The target is UPF0102 protein NOR51B_33, from Cellvibrionales.

Target sequence: MRSEGNQWEIKAASFLRGHGLTIIVQNFTCPFGEIDLIGDDQGVIVFVEVRKRKRSRFGNAASSVGRAKQKKIIRSAAFYLQQHGAMADTHCRFDVIAYDVGADDPDTPKWLRSAFSANAMAHGYQTQ

Starting nanobody, numbered sequentially along the chain: EVQLVESGGGLVQAGGSLRLSCVASGITGGLDVAAWYRQPPGNERDWVATIFEGITNYADSVKGRFTVSRDNAKNTLYLQMNSLEPEDTATYYCWDLFRKIWGQGTLVTVSS

Folding the sequences together gives this model.
Amino acid sequence: MRSEGNQWEIKAASFLRGHGLTIIVQNFTCPFGEIDLIGDDQGVIVFVEVRKRKRSRFGNAASSVGRAKQKKIIRSAAFYLQQHGAMADTHCRFDVIAYDVGADDPDTPKWLRSAFSANAMAHGYQTQ
Amino acid sequence: EVQLVESGGGLVQAGGSLRLSCVASGITGGLDVAAWYRQPPGNERDWVATIFEGITNYADSVKGRFTVSRDNAKNTLYLQMNSLEPEDTATYYCWDLFRKIWGQGTLVTVSS
């Protein structure tokens, strides 16, 4: 185990591998931000944000990613896809792995598939 | 709905220059991530250049000769092509990464 600072990302990677994802990159960093995990789900590139709940701040806070963070993740994903030359025909999605450290089973996360979309209405895009 | 319309293609002699434009309609707030692709006759579509937040990236084959830019006030993406070679002959497409839409394309023919 490397550092305690990324133990949740390591747990999330193991969880996703157990559910059939291939993990391509851990902790991708670029000028626009960071992506905790990048995986491949049967030809779909999955950009994963790993979150943990310390104390209940809000009922939905652990499972939602704020719009500013979503924008950074989406922009970092665009940079990744461009570097790998697979933009036009590449299917991708944005998932969240959320751990509740105060739960009865804190090692089992909630997996929010397609938790947000690059086509969010806040940017004038068609949302779906 | 969103549409991308390319223009500025044509016939040019080797060593010449062209400036392509891609106008986006149906967008508020401008283009976020935009790219140019090209499809040479009888070949697959190739990536040319991308612009994202002022950061530009180019295919090695065009680096130093092509410049991508955009004008968000006009919702327009540009490709300045200098020192054109016959190998640059292709239909050039504008691409919006997240909306996954293509323009109709504009043909560039570079004669020797």

All structures and changes in binding described here are computational predictions, not experimental observations.

The first variant made the edits I55->K + K100->R, in the binder's CDR2 and CDR3. Neither old residue had assignable contacts, because the starting design could not be placed reliably on the target. The pair was computed to be unfavorable and was dropped. The variant had no settled position either, so there were no contacts to explain the result.

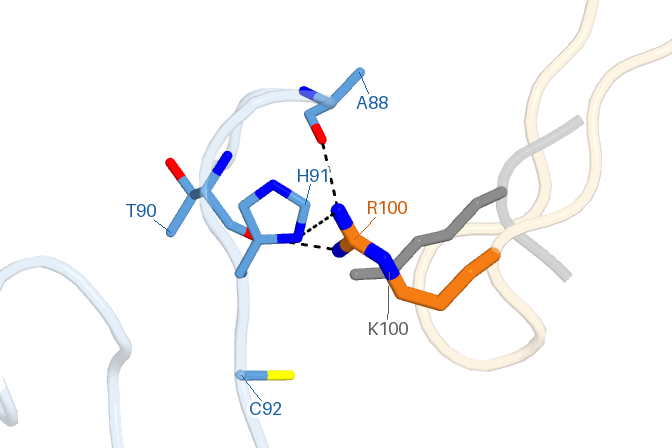
K100->R beside target A88, T90, H91 and C92, with the old side chain in gray, the new one in orange and target residues in blue. The close-ups each come from a single predicted structure, whose polar contacts are dashed; some don't hold up in repeat predictions, and the text doesn't count them.

Next came L97->W in CDR3, where the leucine likewise had no defined partners. This edit was computed to be favorable, and the variant became the working design. The nanobody now took up a definite position, with W97 against target I74, A78, L81, M87 and A118. These helical residues form a hydrophobic patch, and a broad aromatic ring probably covered enough of it to anchor the binder where leucine had not.

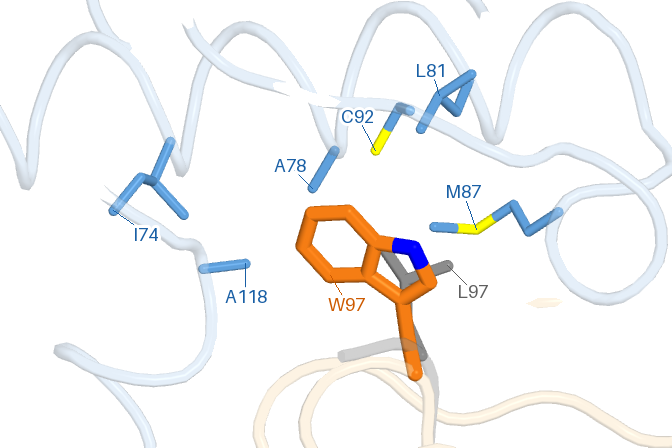
L97->W among target I74, A78, L81, M87 and A118.

In CDR2, E53->Q replaced a glutamate that lay against target F32 and formed a salt bridge with target R75. The computed effect was unfavorable, so E53 stayed. Glutamine kept the F32 contact but lost the salt bridge, and since the two side chains are nearly the same shape, the missing charge was the likely cause. Binder R45 also lost a salt bridge to target D89, and binder W95 came away from target M87.

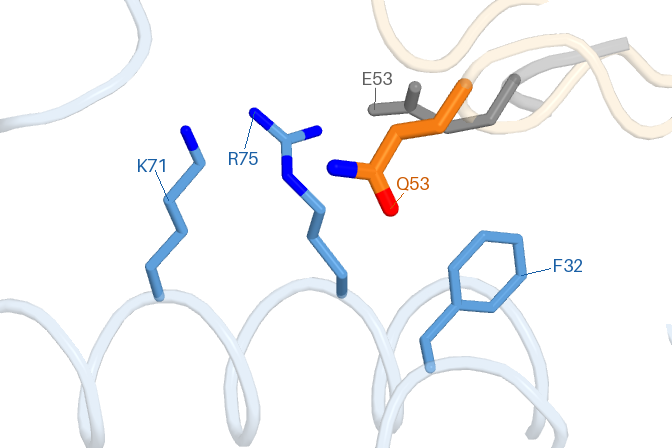
E53->Q with target F32, K71 and R75.

W95->A cut back a CDR3 tryptophan that rested on target M87 and A88. It was computed to be strongly unfavorable and was discarded. With only a methyl group here, the binder no longer docked in a dependable way, which suggests that W95 was a second hydrophobic anchor that W97 could not make up for.

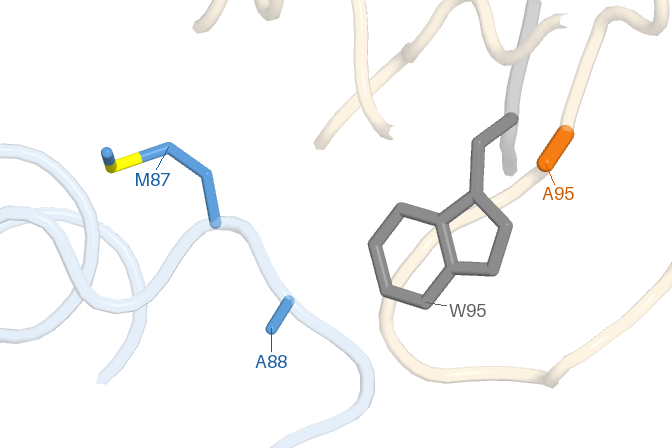
W95->A next to target M87 and A88.

The following variant combined G29->N + F52->I. G29, in CDR1, had no lasting contact, while F52, in CDR2, touched target F32, R75, A78 and F79. Together the edits were computed to be strongly favorable, and both entered the working design. N29 found no regular partner, and I52 kept target F32, A78 and F79 while trading R75 for Q82. Binder D32 gained a salt bridge to target R75, and binder T50 and I55 reached target M87 and P31, respectively. Some contacts went, including that between binder R45 and target D89. The smaller isoleucine may have let the loops settle better around R75, though neither edit was tested alone.

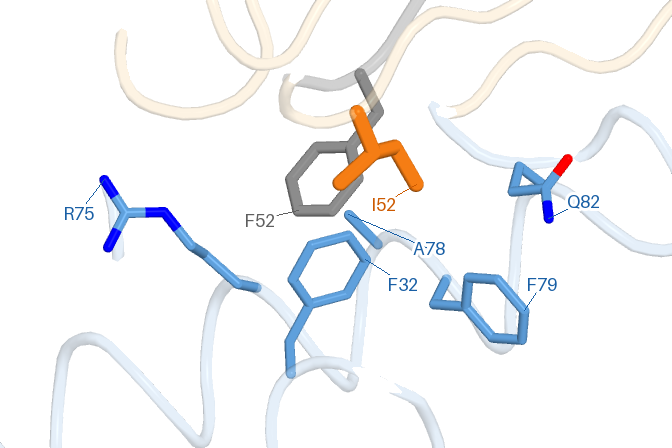
F52->I amid target F32, R75, A78, F79 and Q82.

N57->H altered a CDR2 asparagine that leaned on target Q82 and hydrogen-bonded to it. The edit was computed to be about neutral and was not kept. Histidine touched target F79 and Q82 without the hydrogen bond. Binder W47 and T50 made new interactions with Q82, while T50 left target M87, so gains and losses plausibly cancelled.

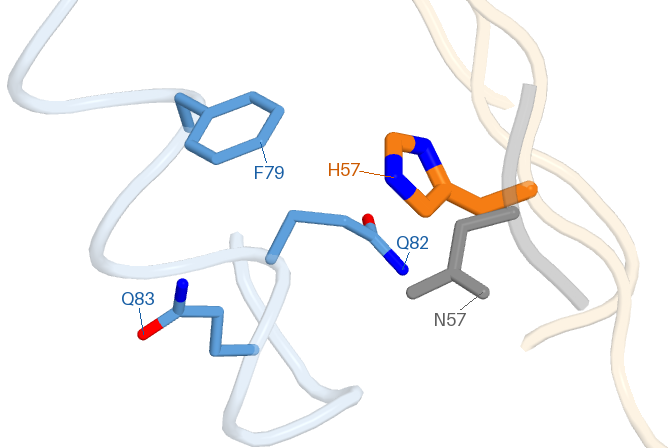
N57->H near target F79, Q82 and Q83.

Three CDR2 positions changed in I52->F + I55->D + N57->D. On the target, I52 had contacted F32, A78, F79 and Q82, I55 had covered P31 and F32, and N57 had bonded to Q82. The combination was computed to be strongly unfavorable, leaving the working design as it was. No reliable binding position remained. Putting a carboxylate against a proline and a phenylalanine would be expected to be costly, but the second aspartate and the return to phenylalanine could also have contributed.

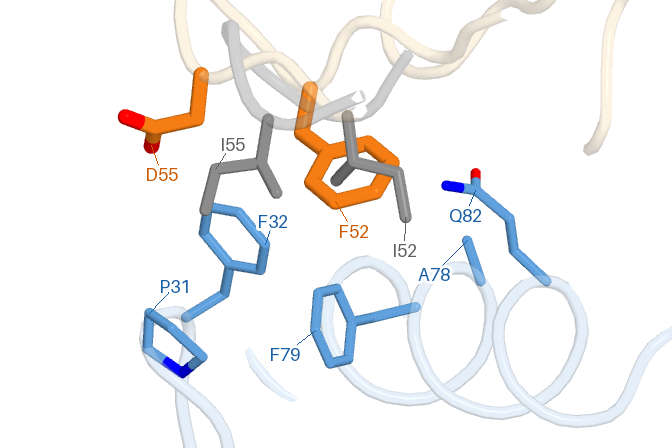
I52->F + I55->D with target P31, F32, A78, F79 and Q82.

I55->L exchanged the isoleucine on target P31 and F32 for its isomer. Predicted binding was essentially unchanged, and I55 remained. Leucine held on to F32 and reached target F79 in place of P31, apparently swapping one nonpolar contact for another of similar worth.

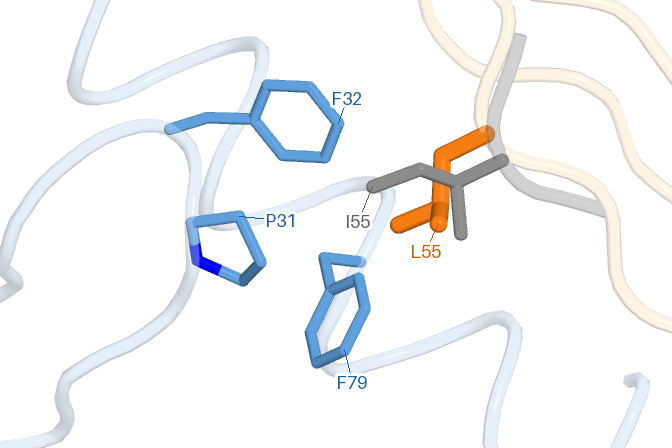
I55->L beside target P31, F32 and F79.

Then came I52->M + E53->W + W97->F. I52 sat among target F32, A78, F79 and Q82, and E53 paired with target R75. W97 lay on target I74, A77, A78, L81 and M87, with a hydrogen bond to the I74 backbone. The computed outcome was strongly unfavorable, and none of the edits was retained. M52 lost target Q82, and F97 kept only target A78, L81 and M87. W53 touched target F32 and R75 and hydrogen-bonded to target Y125, but R75 lost its salt bridges to both binder 53 and binder D32. That loss was a plausible contributor, although the three edits could not be separated.

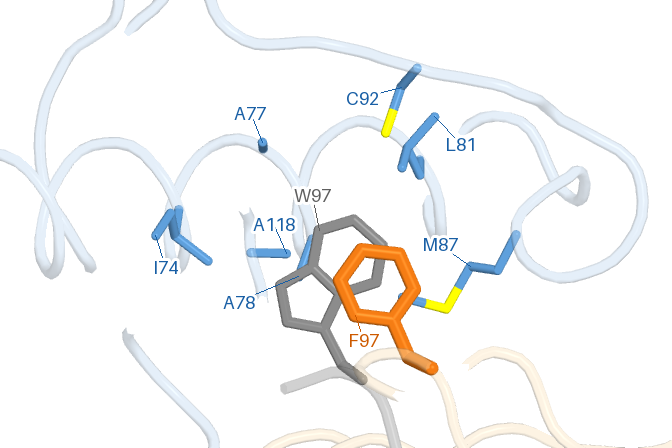
W97->F among target I74, A77, A78, L81 and M87.

D32->N + E53->Q turned both acidic partners of target R75, in CDR1 and CDR2, into amides. This was computed to be unfavorable, and the acids were kept. N32 had no persistent contact, while Q53 still touched target F32 and R75 and hydrogen-bonded to the arginine. A neutral hydrogen bond seemed a poor substitute for pairing with its charge.

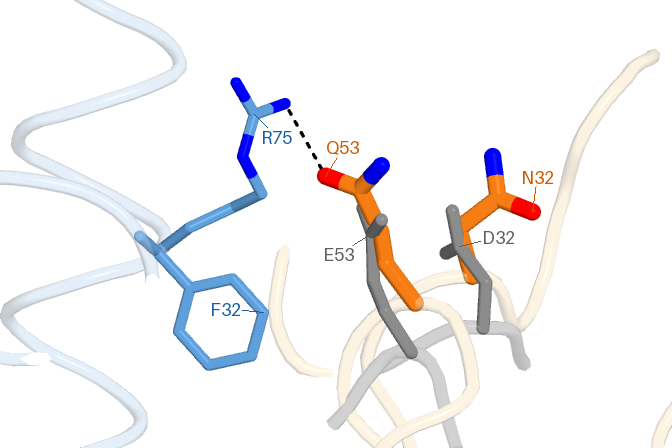
D32->N + E53->Q with target F32 and R75.

I52->P + I55->N replaced two CDR2 isoleucines, the first lying on target F32, A78, F79 and Q82 and the second on target P31 and F32. The pair was computed to be strongly unfavorable and went no further. The nanobody could no longer be placed with any certainty. Proline may have distorted the loop, and asparagine put a polar group against a nonpolar surface; either could have been responsible.

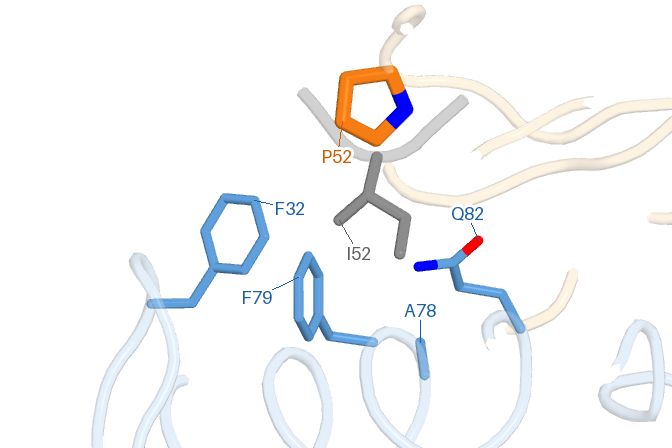
I52->P, overlaid on the working design's binding position, with target F32, A78, F79 and Q82.

In T28->S + E53->W, the CDR1 threonine had no stable partner, and the glutamate was again the one engaging target F32 and R75. The variant was computed to be unfavorable and was set aside. S28 only grazed target Y125, Q126 and T127, and W53 lay against target R75 and Y125. Both salt bridges to R75 disappeared, and binder I52 came off target F79. Added aromatic surface apparently did not repay the lost charge pairing.

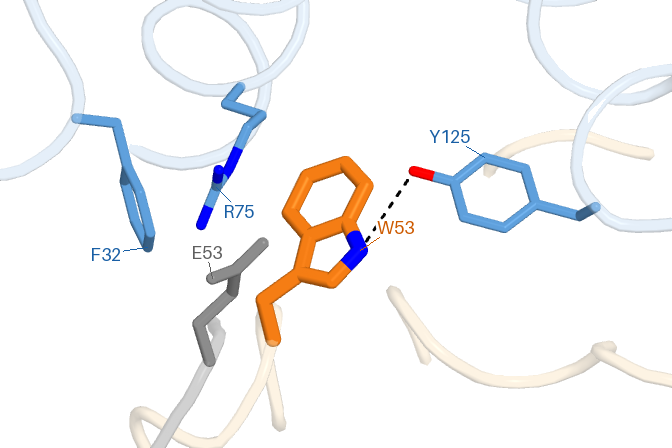
E53->W with target F32, R75 and Y125.

V33->A shortened a CDR1 valine that just brushed target R75, A78 and M87. The computed effect was roughly neutral, and the valine stayed. Alanine retained only a faint contact with M87, but the valine had probably contributed too little for its trimming to matter.

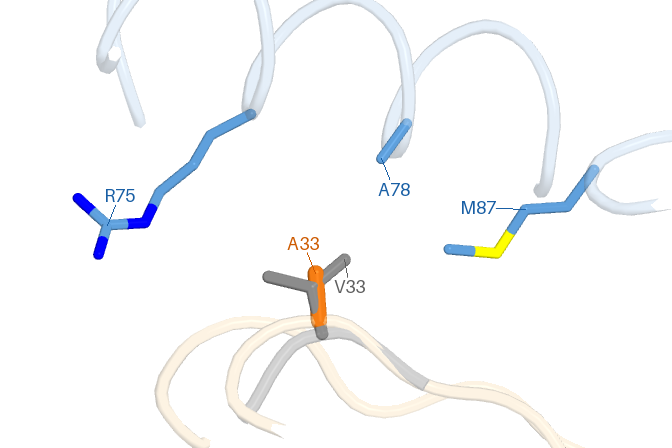
V33->A near target R75, A78 and M87.

T50->S + F98->I changed a CDR2 threonine resting on target Q82 and M87, and a CDR3 phenylalanine that lay on target I74, R75, A118 and M121 and shared a backbone hydrogen bond with target N119. The variant was computed to be about neutral and was not adopted. S50 kept only Q82, and I98 only A118 and M121. Binder W97 shifted too, exchanging target A77 for A118 and moving its hydrogen bond to the M87 backbone. Either that compensated, or the lost contacts had been worth little.

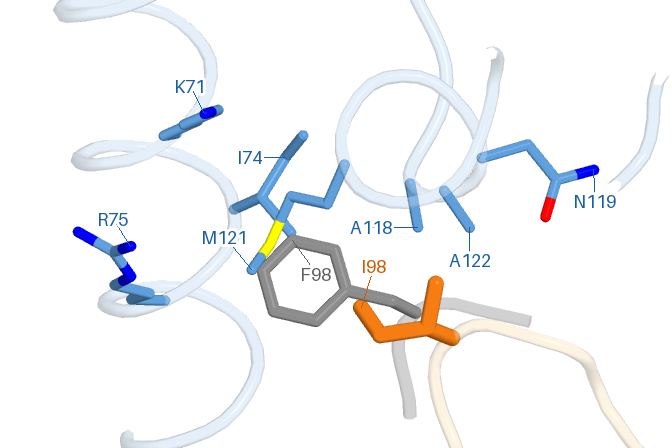
F98->I among target I74, R75, A118, N119 and M121.

G26->A + R99->V paired a CDR1 glycine that had no consistent contact with a CDR3 arginine that leaned on target A122. Predicted binding hardly moved, so the working design was unchanged. A26 skimmed target Q126, V99 lightly touched target N119 and A122, and binder N57 lay less closely against target Q82. Both edited positions seemed peripheral.

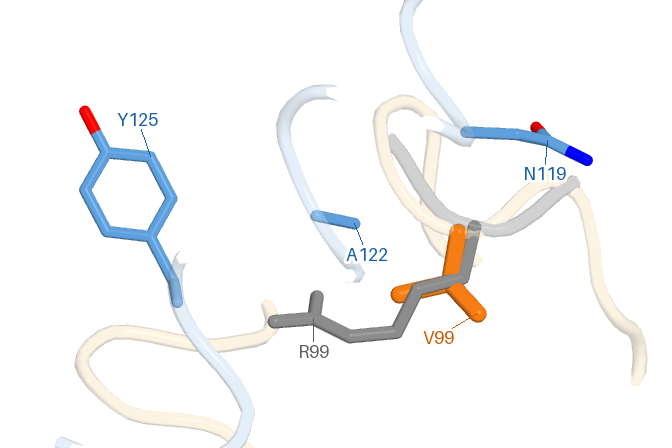
R99->V beside target N119, A122 and Y125.

The next variant carried V33->I + W97->F + F98->L. V33 had only glancing contacts with target R75, A78 and M87. W97 covered target I74, A77, A78, L81 and M87, and F98 spanned target I74, R75, A118 and M121. The set was computed to be favorable, and all three edits joined the working design. I33 now pressed against R75, and F97 held I74, A78, L81 and M87 without the tryptophan's hydrogen bond. L98 sat on target A118, M121 and A122 and kept the backbone bond to N119. Binder D32 lost its salt bridge, and binder T50 left M87. The three side chains may have fitted better as a group, though none could be credited alone. Phenylalanine was evidently acceptable at 97 with these neighbors.

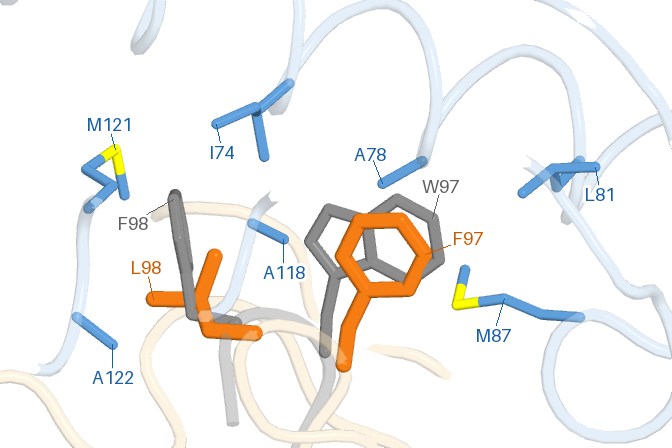
W97->F + F98->L with target I74, A78, L81, M87, A118, M121 and A122.

F97->R + R99->D replaced the phenylalanine on target I74, A78, L81 and M87 and the arginine on target A122. Computed to be strongly unfavorable, the pair was dropped. R97 retained only M87, and D99 scarcely reached target N119 and H123, although binder D32 regained its salt bridge to target R75. The likeliest cost was putting a charge where a ring had covered the hydrophobic patch, though the aspartate may have added to it.

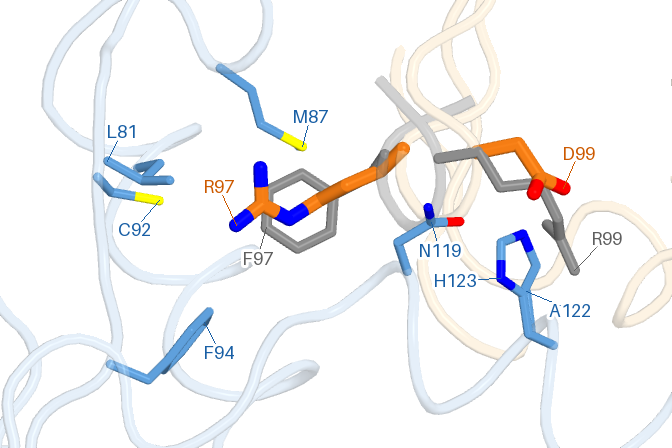
F97->R + R99->D with target L81, M87, N119, A122 and H123.

In R99->V + K100->R, the CDR3 arginine had rested on target A122, and the neighboring lysine had only grazed target C92. This was computed to be favorable, and both edits were kept. V99 made light contacts with target N119, A122 and H123, while R100 hydrogen-bonded to the backbone of target M87 and T90. Binder I27 and T28 closed onto target A122, with T28 also reaching H123, and binder N57 lost its hydrogen bond to target Q82. Since V99 had earlier appeared in a neutral variant, the arginine's bonds were the more plausible source of the gain. The same arginine had been part of the unfavorable first variant, where it came with K55 and the binder had no settled position.

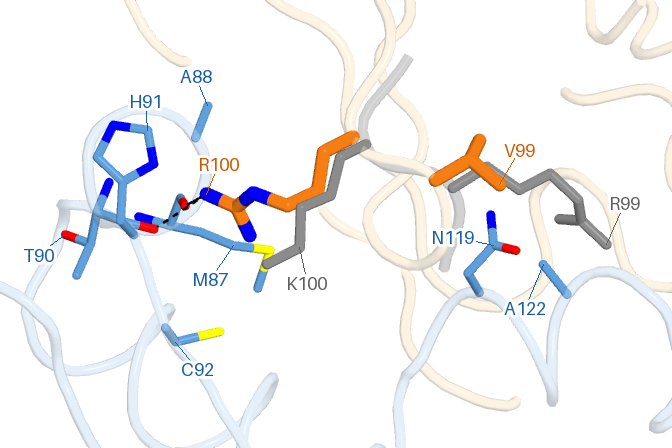
R99->V + K100->R with target M87, T90, C92, N119 and A122.

That variant was the best overall, and its predicted binding was far more favorable than that of the start, with a confidently modelled interface. It differed from the starting nanobody by G29->N + V33->I + F52->I + L97->F + F98->L + R99->V + K100->R.

Final sequence: EVQLVESGGGLVQAGGSLRLSCVASGITNGLDIAAWYRQPPGNERDWVATIIEGITNYADSVKGRFTVSRDNAKNTLYLQMNSLEPEDTATYYCWDFLVRIWGQGTLVTVSS

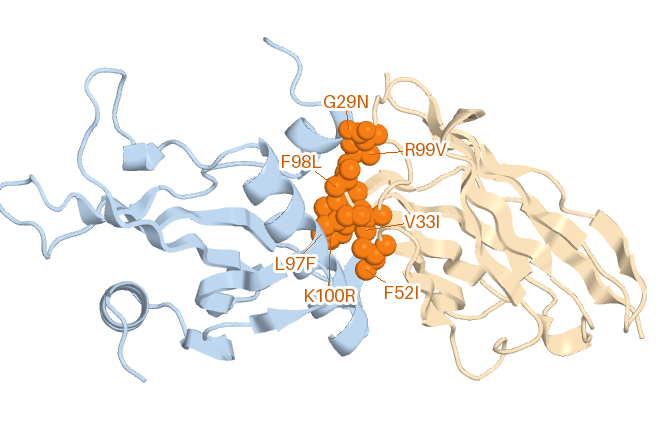
The final complex, with the target in pale blue, the binder in pale orange and the side chains that differ from the start as orange spheres.

Against this target, the predictions favored a hydrophobic core built on CDR3. Binder 97 did best as an aromatic ring, tryptophan or phenylalanine, over target I74, A78, L81 and M87, with binder W95 on target M87 and A88. Position 98 accepted several nonpolar side chains against target A118 and M121. In CDR2, the predictions favored isoleucine at 52, against target F32, A78 and F79, and isoleucine or leucine at 55, beside target F32.

Around that core, they favored acid next to target R75, above all binder E53, since every variant that replaced it fared worse. The salt bridge from binder D32 appeared in the final model but had come and gone along the way. Binder I33 against R75 and binder R100 bonded to the target backbone each belonged to a favorable combination, while binder 26, 50, 57 and 99 tolerated some change. The things to avoid were removing the charge at 53, shrinking 95 to alanine and, judging from combined edits, a proline at 52, a polar or charged residue at 55, or an arginine at 97.